A binder for this site must cover exposed hydrophobic side chains while satisfying the acidic, basic and backbone groups scattered among them, across a surface of helices, strands and loops. The target is a putative pre-16S rRNA nuclease from an Acidimicrobiaceae bacterium, and the binder is a nanobody.

Target sequence: MRTVALDMGDKRIGIAVSDSNGLLAVPSRVFKRGSDRLGDLRKLASELAEYDAMTVVVGLPLSLSGEIGPKAMMVLEEIELLRAELPNLAVVTHDERMSTISASRALFDAGRSSRSLRQVVDASSAAIILQSWLDANRN

Starting nanobody: EVQLVESGGGVVQPGGSLRLSCVASRISISGLEMAWYRQTPGNQRDWLATIQPNGTLLYADSVKGRFTVSRDNAKNTVYLQMNSLRPEDTALYYCRDLTSNYWGQGTLVTVSS

The two are predicted to dock like this:
């Protein structure tokens, strides 16, 4: 059983997937948003259904104090749309706060800003979300 | 098999209060993301509130300030305290384990004068 994670960015959604044993998160790909929010989410749901997964983990961008800002509320709305499109998959949230900051800092310390590097960062952010969730939910 | 059983529904006057309970069996709610939904006839189930494992509380705008979600891990129970009830709150209320994707069977709340 695989787990998939999403980093729901404004323009791009990072996608990561677990290995078959559910131990290691691997960046997969980036879904580019268009102008049709509902249509984009339906396409994303169709792509997610092609993974052999039981669970989708969505990063929730709370404020550092844990409060729900406008961005986190938009993500929650999109989660409910995904849940409606994927009634047989569990869609859960994962708090992005400290693990996302640590991961972003490590990538920037590796030292590059380029457009190709941004796609690697987006997919890697999803993998970091997923790895954090896998570690917290390890049997 | 995992079960979620809601209770506490009933008939109440506008402005009244009810407390719903959701008791889980064969799964510990500790560490789970748990939520409440409601459904009116002919409509989709609407999300109302979520309690995350770390205690973070999330509310839909329609119920914020009136409804409070909480949990008691020792009783393996999630609660929904509903205050200032309105006729439009009349619905079948569901508990959901978002982590394992289990639903309860629902408990009916009727708000009528």

Numbering is sequential along each chain and follows no antibody scheme. All structures and binding changes here are computed predictions, not laboratory measurements. Each variant is built on the running best, initially the starting nanobody, and compared with it.

## Variant 1: Tyr59 to Asn

Tyr59, in the binder's CDR2, only grazes target Met73. With Asn in its place the predicted effect is positive, and this becomes the running best. Asn59 brushes target Ile68 and Met73, contacts too light to explain the gain.

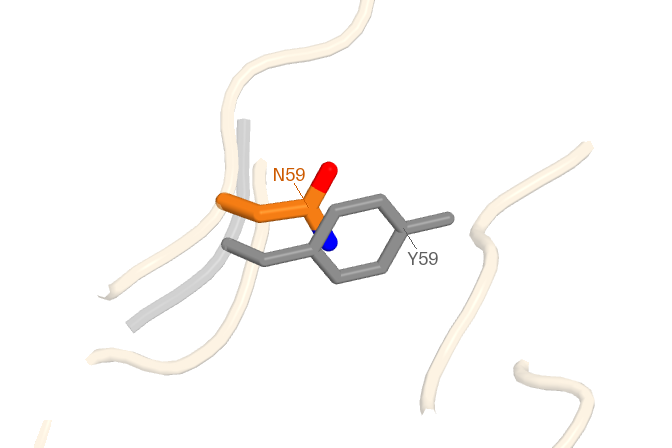
Tyr59 to Asn, with the old side chain gray and the new one orange; target residues, blue in other close-ups, are too distant to be drawn. Each close-up shows one of several predicted models, with close polar atoms joined by dashes; some don't hold up in repeat predictions, and the text doesn't count them.

## Variant 2: Asn54 to Asp

Asn54 of CDR2 lies at the edge of contact with target Asp95 and Arg97. The Asp variant scores far below the running best and has no reliable pose. Repulsion between the new carboxylate and target Asp95 is a plausible cause.

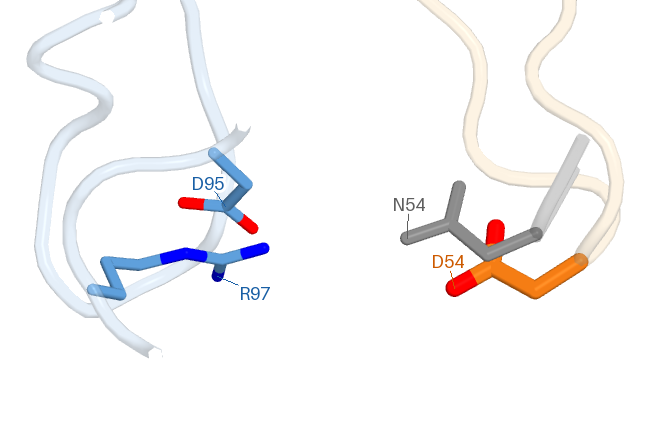
Asn54 to Asp, beside target Asp95 and Arg97.

## Variant 3: Asn54 to Tyr, Leu58 to Phe

Aromatic rings replace both the lightly engaged Asn54 and CDR2's Leu58, which rests against target Leu60, Leu62 and Ile68. Predicted binding is greatly reduced, and the binder's placement becomes uncertain. Either ring may be too bulky, but their effects cannot be separated.

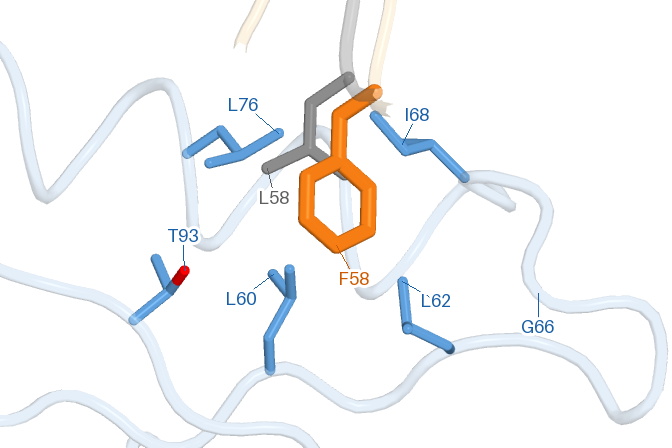
Leu58 to Phe, among target residues including Leu60, Leu62 and Ile68.

## Variant 4: Asn59 to Gly, Leu98 to Tyr

Binder Asn59 skims target Ile68 and Met73, while Leu98 in CDR3 lies against target Arg83. Replacing both is expected to hurt.

Gly59 keeps no steady contact, and Tyr98 still leans on Arg83, but the pose shifts. Binder Glu33 loses its hydrogen bonds to target Thr93, forming a salt bridge with Arg83 and approaching the target's like-charged Glu80. Binder Thr50 takes over from Tyr37 in hydrogen bonding to Glu80. The exchange appears unfavorable, whichever replacement drives it.

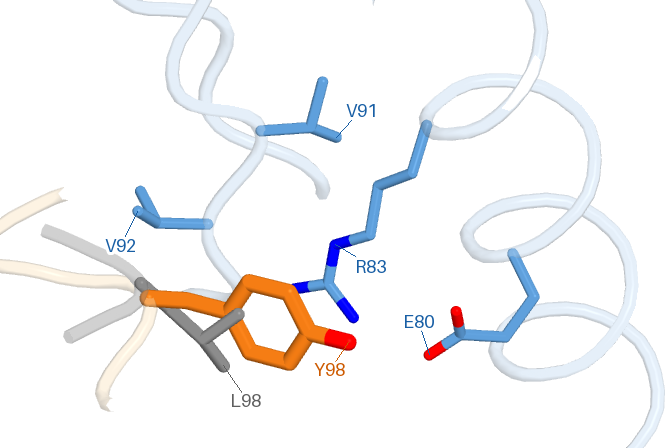
Leu98 to Tyr, with target Glu80, Arg83, Val91 and Val92.

## Variant 5: Gln52 to Ser, Thr99 to Ala

Gln52 in CDR2 hydrogen bonds to target Thr93, and Thr99 in CDR3 just reaches target Ala90 and Val92. The variant comes out far behind in the prediction, without a dependable pose. Shorter side chains may fall short of these strand residues, though neither replacement is tested alone.

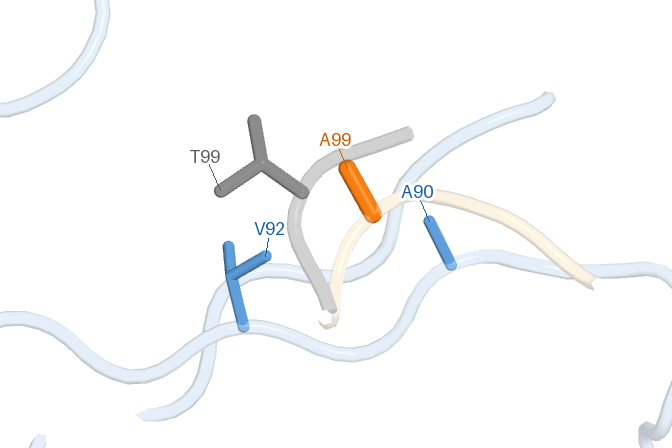
Thr99 to Ala, laid onto the earlier design's pose near target Ala90 and Val92.

## Variant 6: Asn54 to Asp, Thr56 to Pro

Asp again replaces Asn54 near target Asp95, while Pro replaces CDR2's Thr56, which grazes target Leu62, Gly66 and Arg97. The predicted effect is strongly negative, and no clear pose emerges. Asp54 alone already carries a large penalty, so this says little about proline.

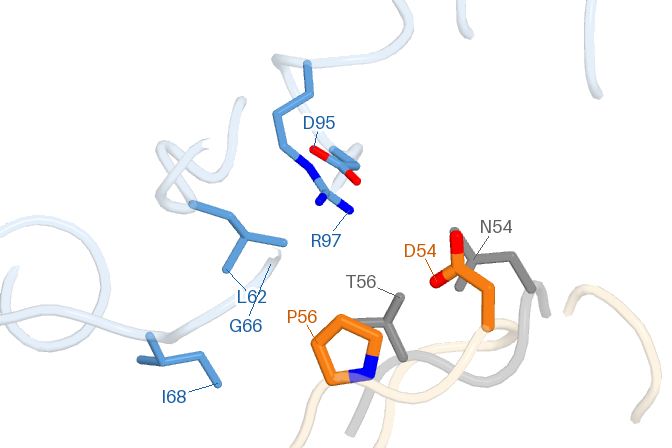
Thr56 to Pro and Asn54 to Asp, with target residues including Leu62, Asp95 and Arg97.

## Variant 7: Asn101 to Ile

Asn101 in CDR3 hydrogen bonds to the backbone of target Pro87 and sits against Ala90. With Ile, the design scores far below the running best and cannot be placed reliably. In this version of the binder, the pose may depend on that hydrogen bond, which an Ile side chain cannot make.

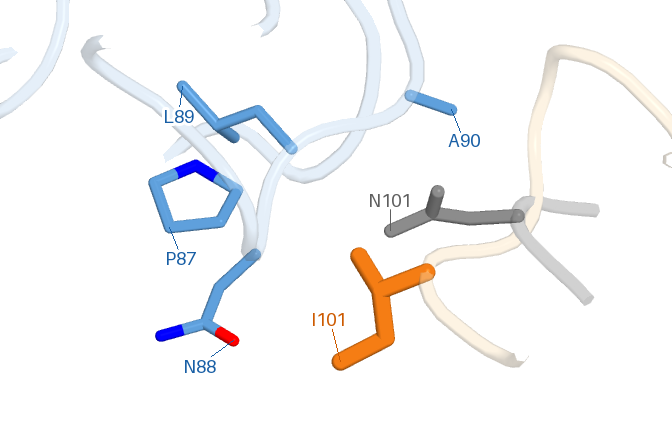
Asn101 to Ile, overlaid on the earlier pose beside target Pro87, Asn88, Leu89 and Ala90.

## Variant 8: Glu33 to Lys, Leu58 to Ala

Glu33 in CDR1 lies against target Val92 and Thr93, hydrogen bonding to the latter's side chain and backbone. Binder Leu58 covers target Leu60, Leu62 and Ile68. Predicted binding is sharply reduced, leaving no trustworthy pose. The charge reversal, the loss of hydrophobic bulk, or both could be responsible.

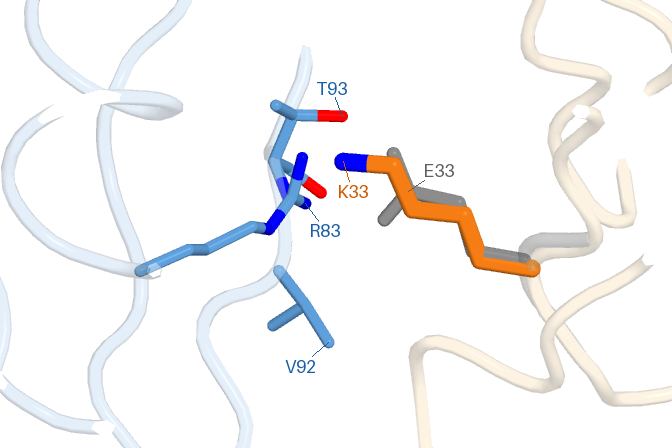
Glu33 to Lys, overlaid on the earlier pose with target Arg83, Val92 and Thr93.

## Variant 9: Glu33 to Pro

Here only Glu33, the hydrogen bond partner of target Thr93, changes. The replacement is expected to hurt badly, and the pose is unresolved. Losing the carboxylate probably removes an anchor, although proline may also distort the binder's backbone.

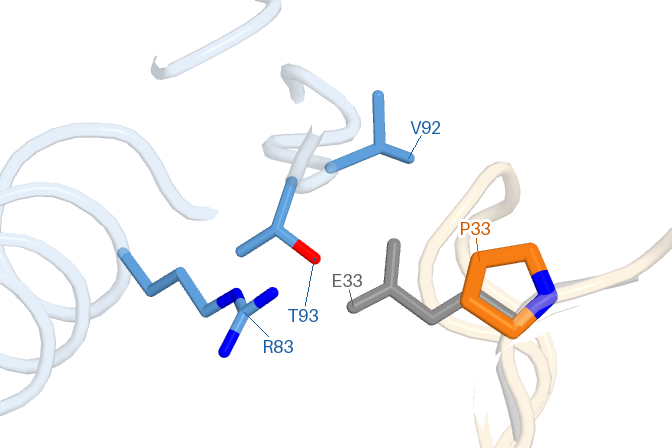
Glu33 to Pro, laid onto the earlier pose near target Arg83, Val92 and Thr93.

## Variant 10: Leu58 to Met, Asn59 to Val

Binder Leu58 sits on the hydrophobic patch around target Leu60, and Asn59 brushes target Ile68 and Met73. This pair of replacements falls far behind in the prediction, with no credible placement. Flexible Met may fit the patch less well than Leu, or branched Val may disturb the local backbone.

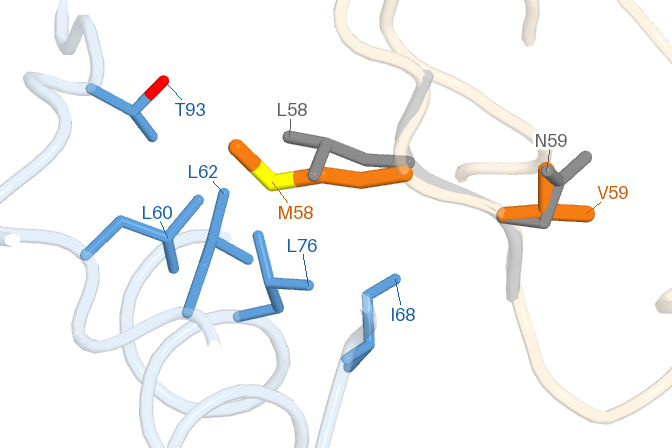
Leu58 to Met and Asn59 to Val, overlaid on the earlier pose near target Leu60, Leu62 and Ile68.

## Variant 11: Leu58 to Gln, Asn59 to Leu

At the same patch, closely packed Leu58 becomes polar and peripheral Asn59 becomes hydrophobic. The variant scores far below the running best, and its contacts cannot be trusted. An amide may be poorly suited to these nonpolar neighbors, though Leu59 could also contribute.

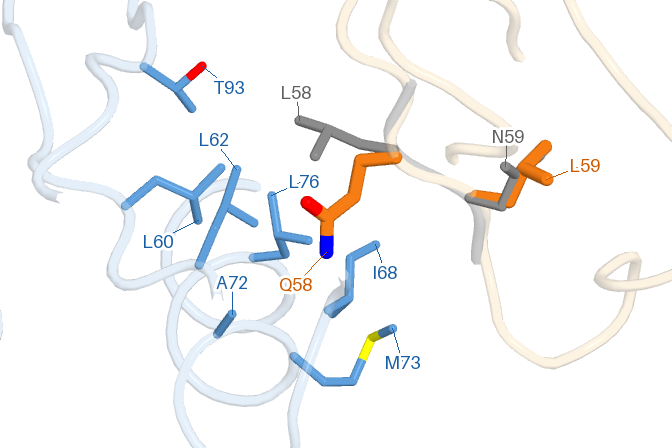
Leu58 to Gln and Asn59 to Leu, laid onto the earlier pose near target Leu60, Leu62, Ile68 and Met73.

## Variant 12: Asn59 to His, Asn101 to Ser

Binder Asn59 makes glancing contact with target Ile68 and Met73, while Asn101 bonds to the backbone of target Pro87. The predicted effect is strongly negative, and the binding mode is uncertain. Ser may be too short to preserve that bond, but a penalty from His cannot be excluded.

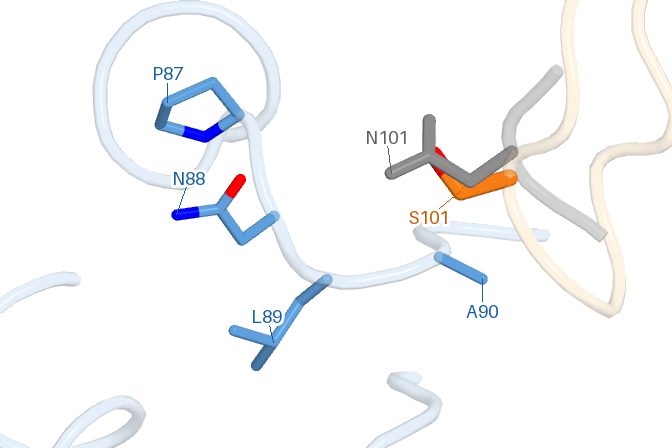
Asn101 to Ser, with target Pro87, Asn88, Leu89 and Ala90.

## Variant 13: Arg96 to Val

Arg96 in CDR3 holds its positive charge close to that of target Arg83. With Val, predicted binding is greatly reduced and no reliable pose remains. The contacts do not explain this, since removing a repulsion should help. Arg96 perhaps supports the binder's own structure.

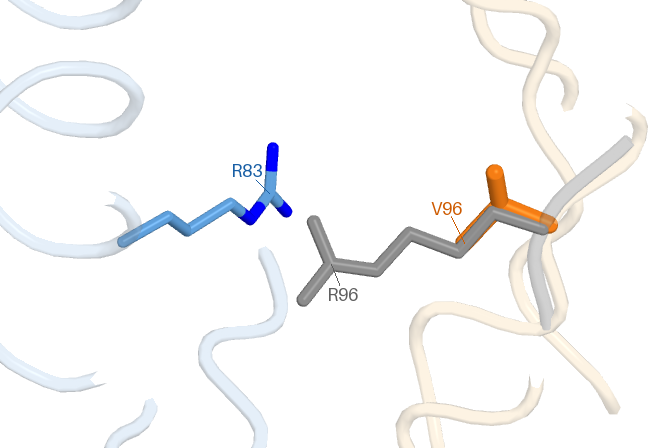
Arg96 to Val, overlaid on the earlier pose beside target Arg83.

## Variant 14: Gln52 to Leu, Thr56 to Val

Two CDR2 residues become nonpolar: Gln52, which hydrogen bonds to target Thr93, and Thr56, which skims target Leu62, Gly66 and Arg97. The variant comes out ahead in the prediction and succeeds variant 1 as the running best.

Leu52 lightly contacts target Thr93 and Asp95, Val56 settles against Leu62, and binder Glu33 gains a salt bridge to target Arg83. Exchanging Thr's hydroxyl for a methyl plausibly extends coverage of the hydrophobic patch, although neither replacement can be credited alone.

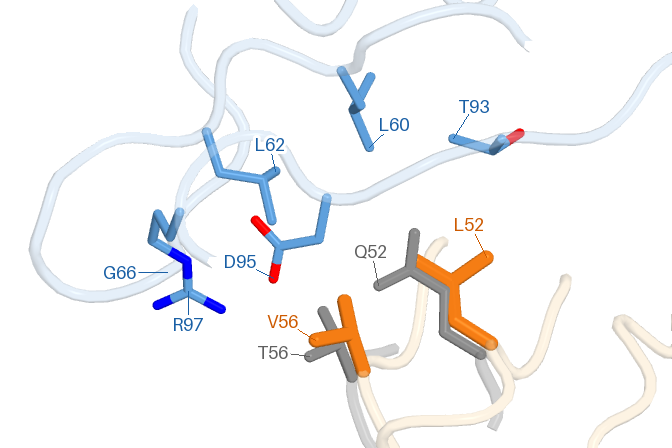
Thr56 to Val and Gln52 to Leu, with target residues including Leu62, Thr93 and Asp95.

## Variant 15: Ser100 to Asn, Asn101 to Ile

In CDR3, Ser100 has no consistent target contact, while Asn101 bonds to the backbone of target Pro87 and rests on Ala90. Predicted binding is improved, and both replacements are kept.

Asn100 also lacks a steady partner, but Ile101 lies against target Asn88, Leu89 and Ala90, apparently trading a hydrogen bond for broader packing. Since Ile101 scores far below the running best in variant 7, its value seems to depend on Asn100, the new CDR2 residues, or both.

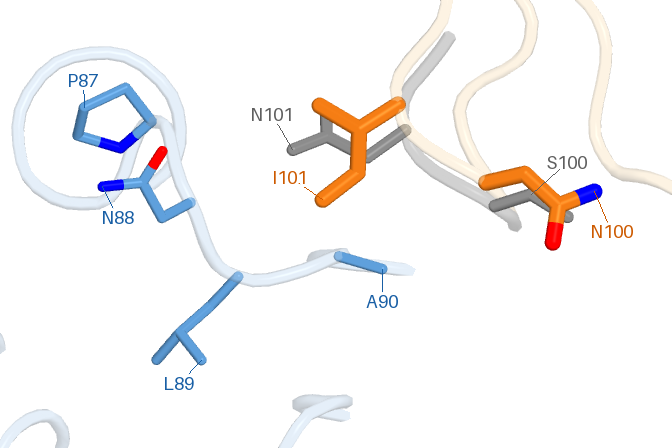
Asn101 to Ile and Ser100 to Asn, with target Pro87, Asn88, Leu89 and Ala90.

## What the predictions favor

The overall best is variant 15, which carries Leu52, Val56, Asn59, Asn100 and Ile101. It scores far above the starting nanobody, with a confidently predicted interface.

Final sequence: EVQLVESGGGVVQPGGSLRLSCVASRISISGLEMAWYRQTPGNQRDWLATILPNGVLLNADSVKGRFTVSRDNAKNTVYLQMNSLRPEDTALYYCRDLTNIYWGQGTLVTVSS

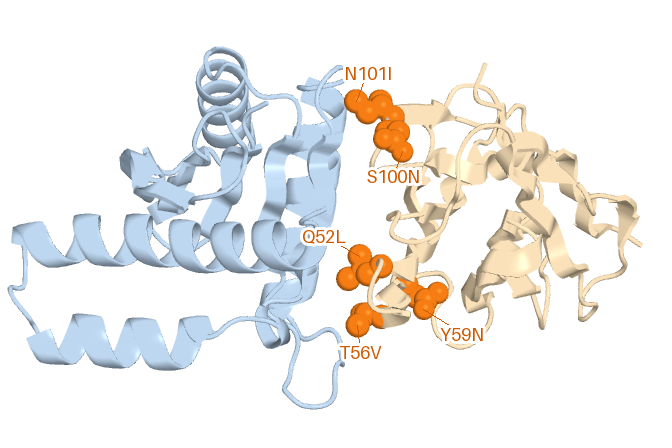
The final complex, with the target pale blue, the binder pale orange and side chains that differ from the start as orange spheres.

The predictions favor polar anchors flanked by aliphatic packing. Binder Glu33 supplies a carboxylate for target Thr93 and Arg83, and the neutral amide of Asn54 hydrogen bonds to target Asp95 in the final model. Framework aromatics Tyr37 and Trp47, never varied, meet target Glu80.

Around these, the favored binder places Val56 and Leu58 on the target's Leu60, Leu62 and Ile68 patch, Leu52 on target Thr93, and Leu98 along target Arg83. Ile101 suits target residues 88 to 90, but is favored only alongside other replacements. At binder position 59, Asn is preferred to Tyr.

The predictions argue against an acid at binder position 54, against losing Glu33, and against removing Arg96 merely because it faces a like charge. Every variant that replaces Leu58 also falls far behind, though always with a second replacement, so keeping Leu there is the best-supported choice.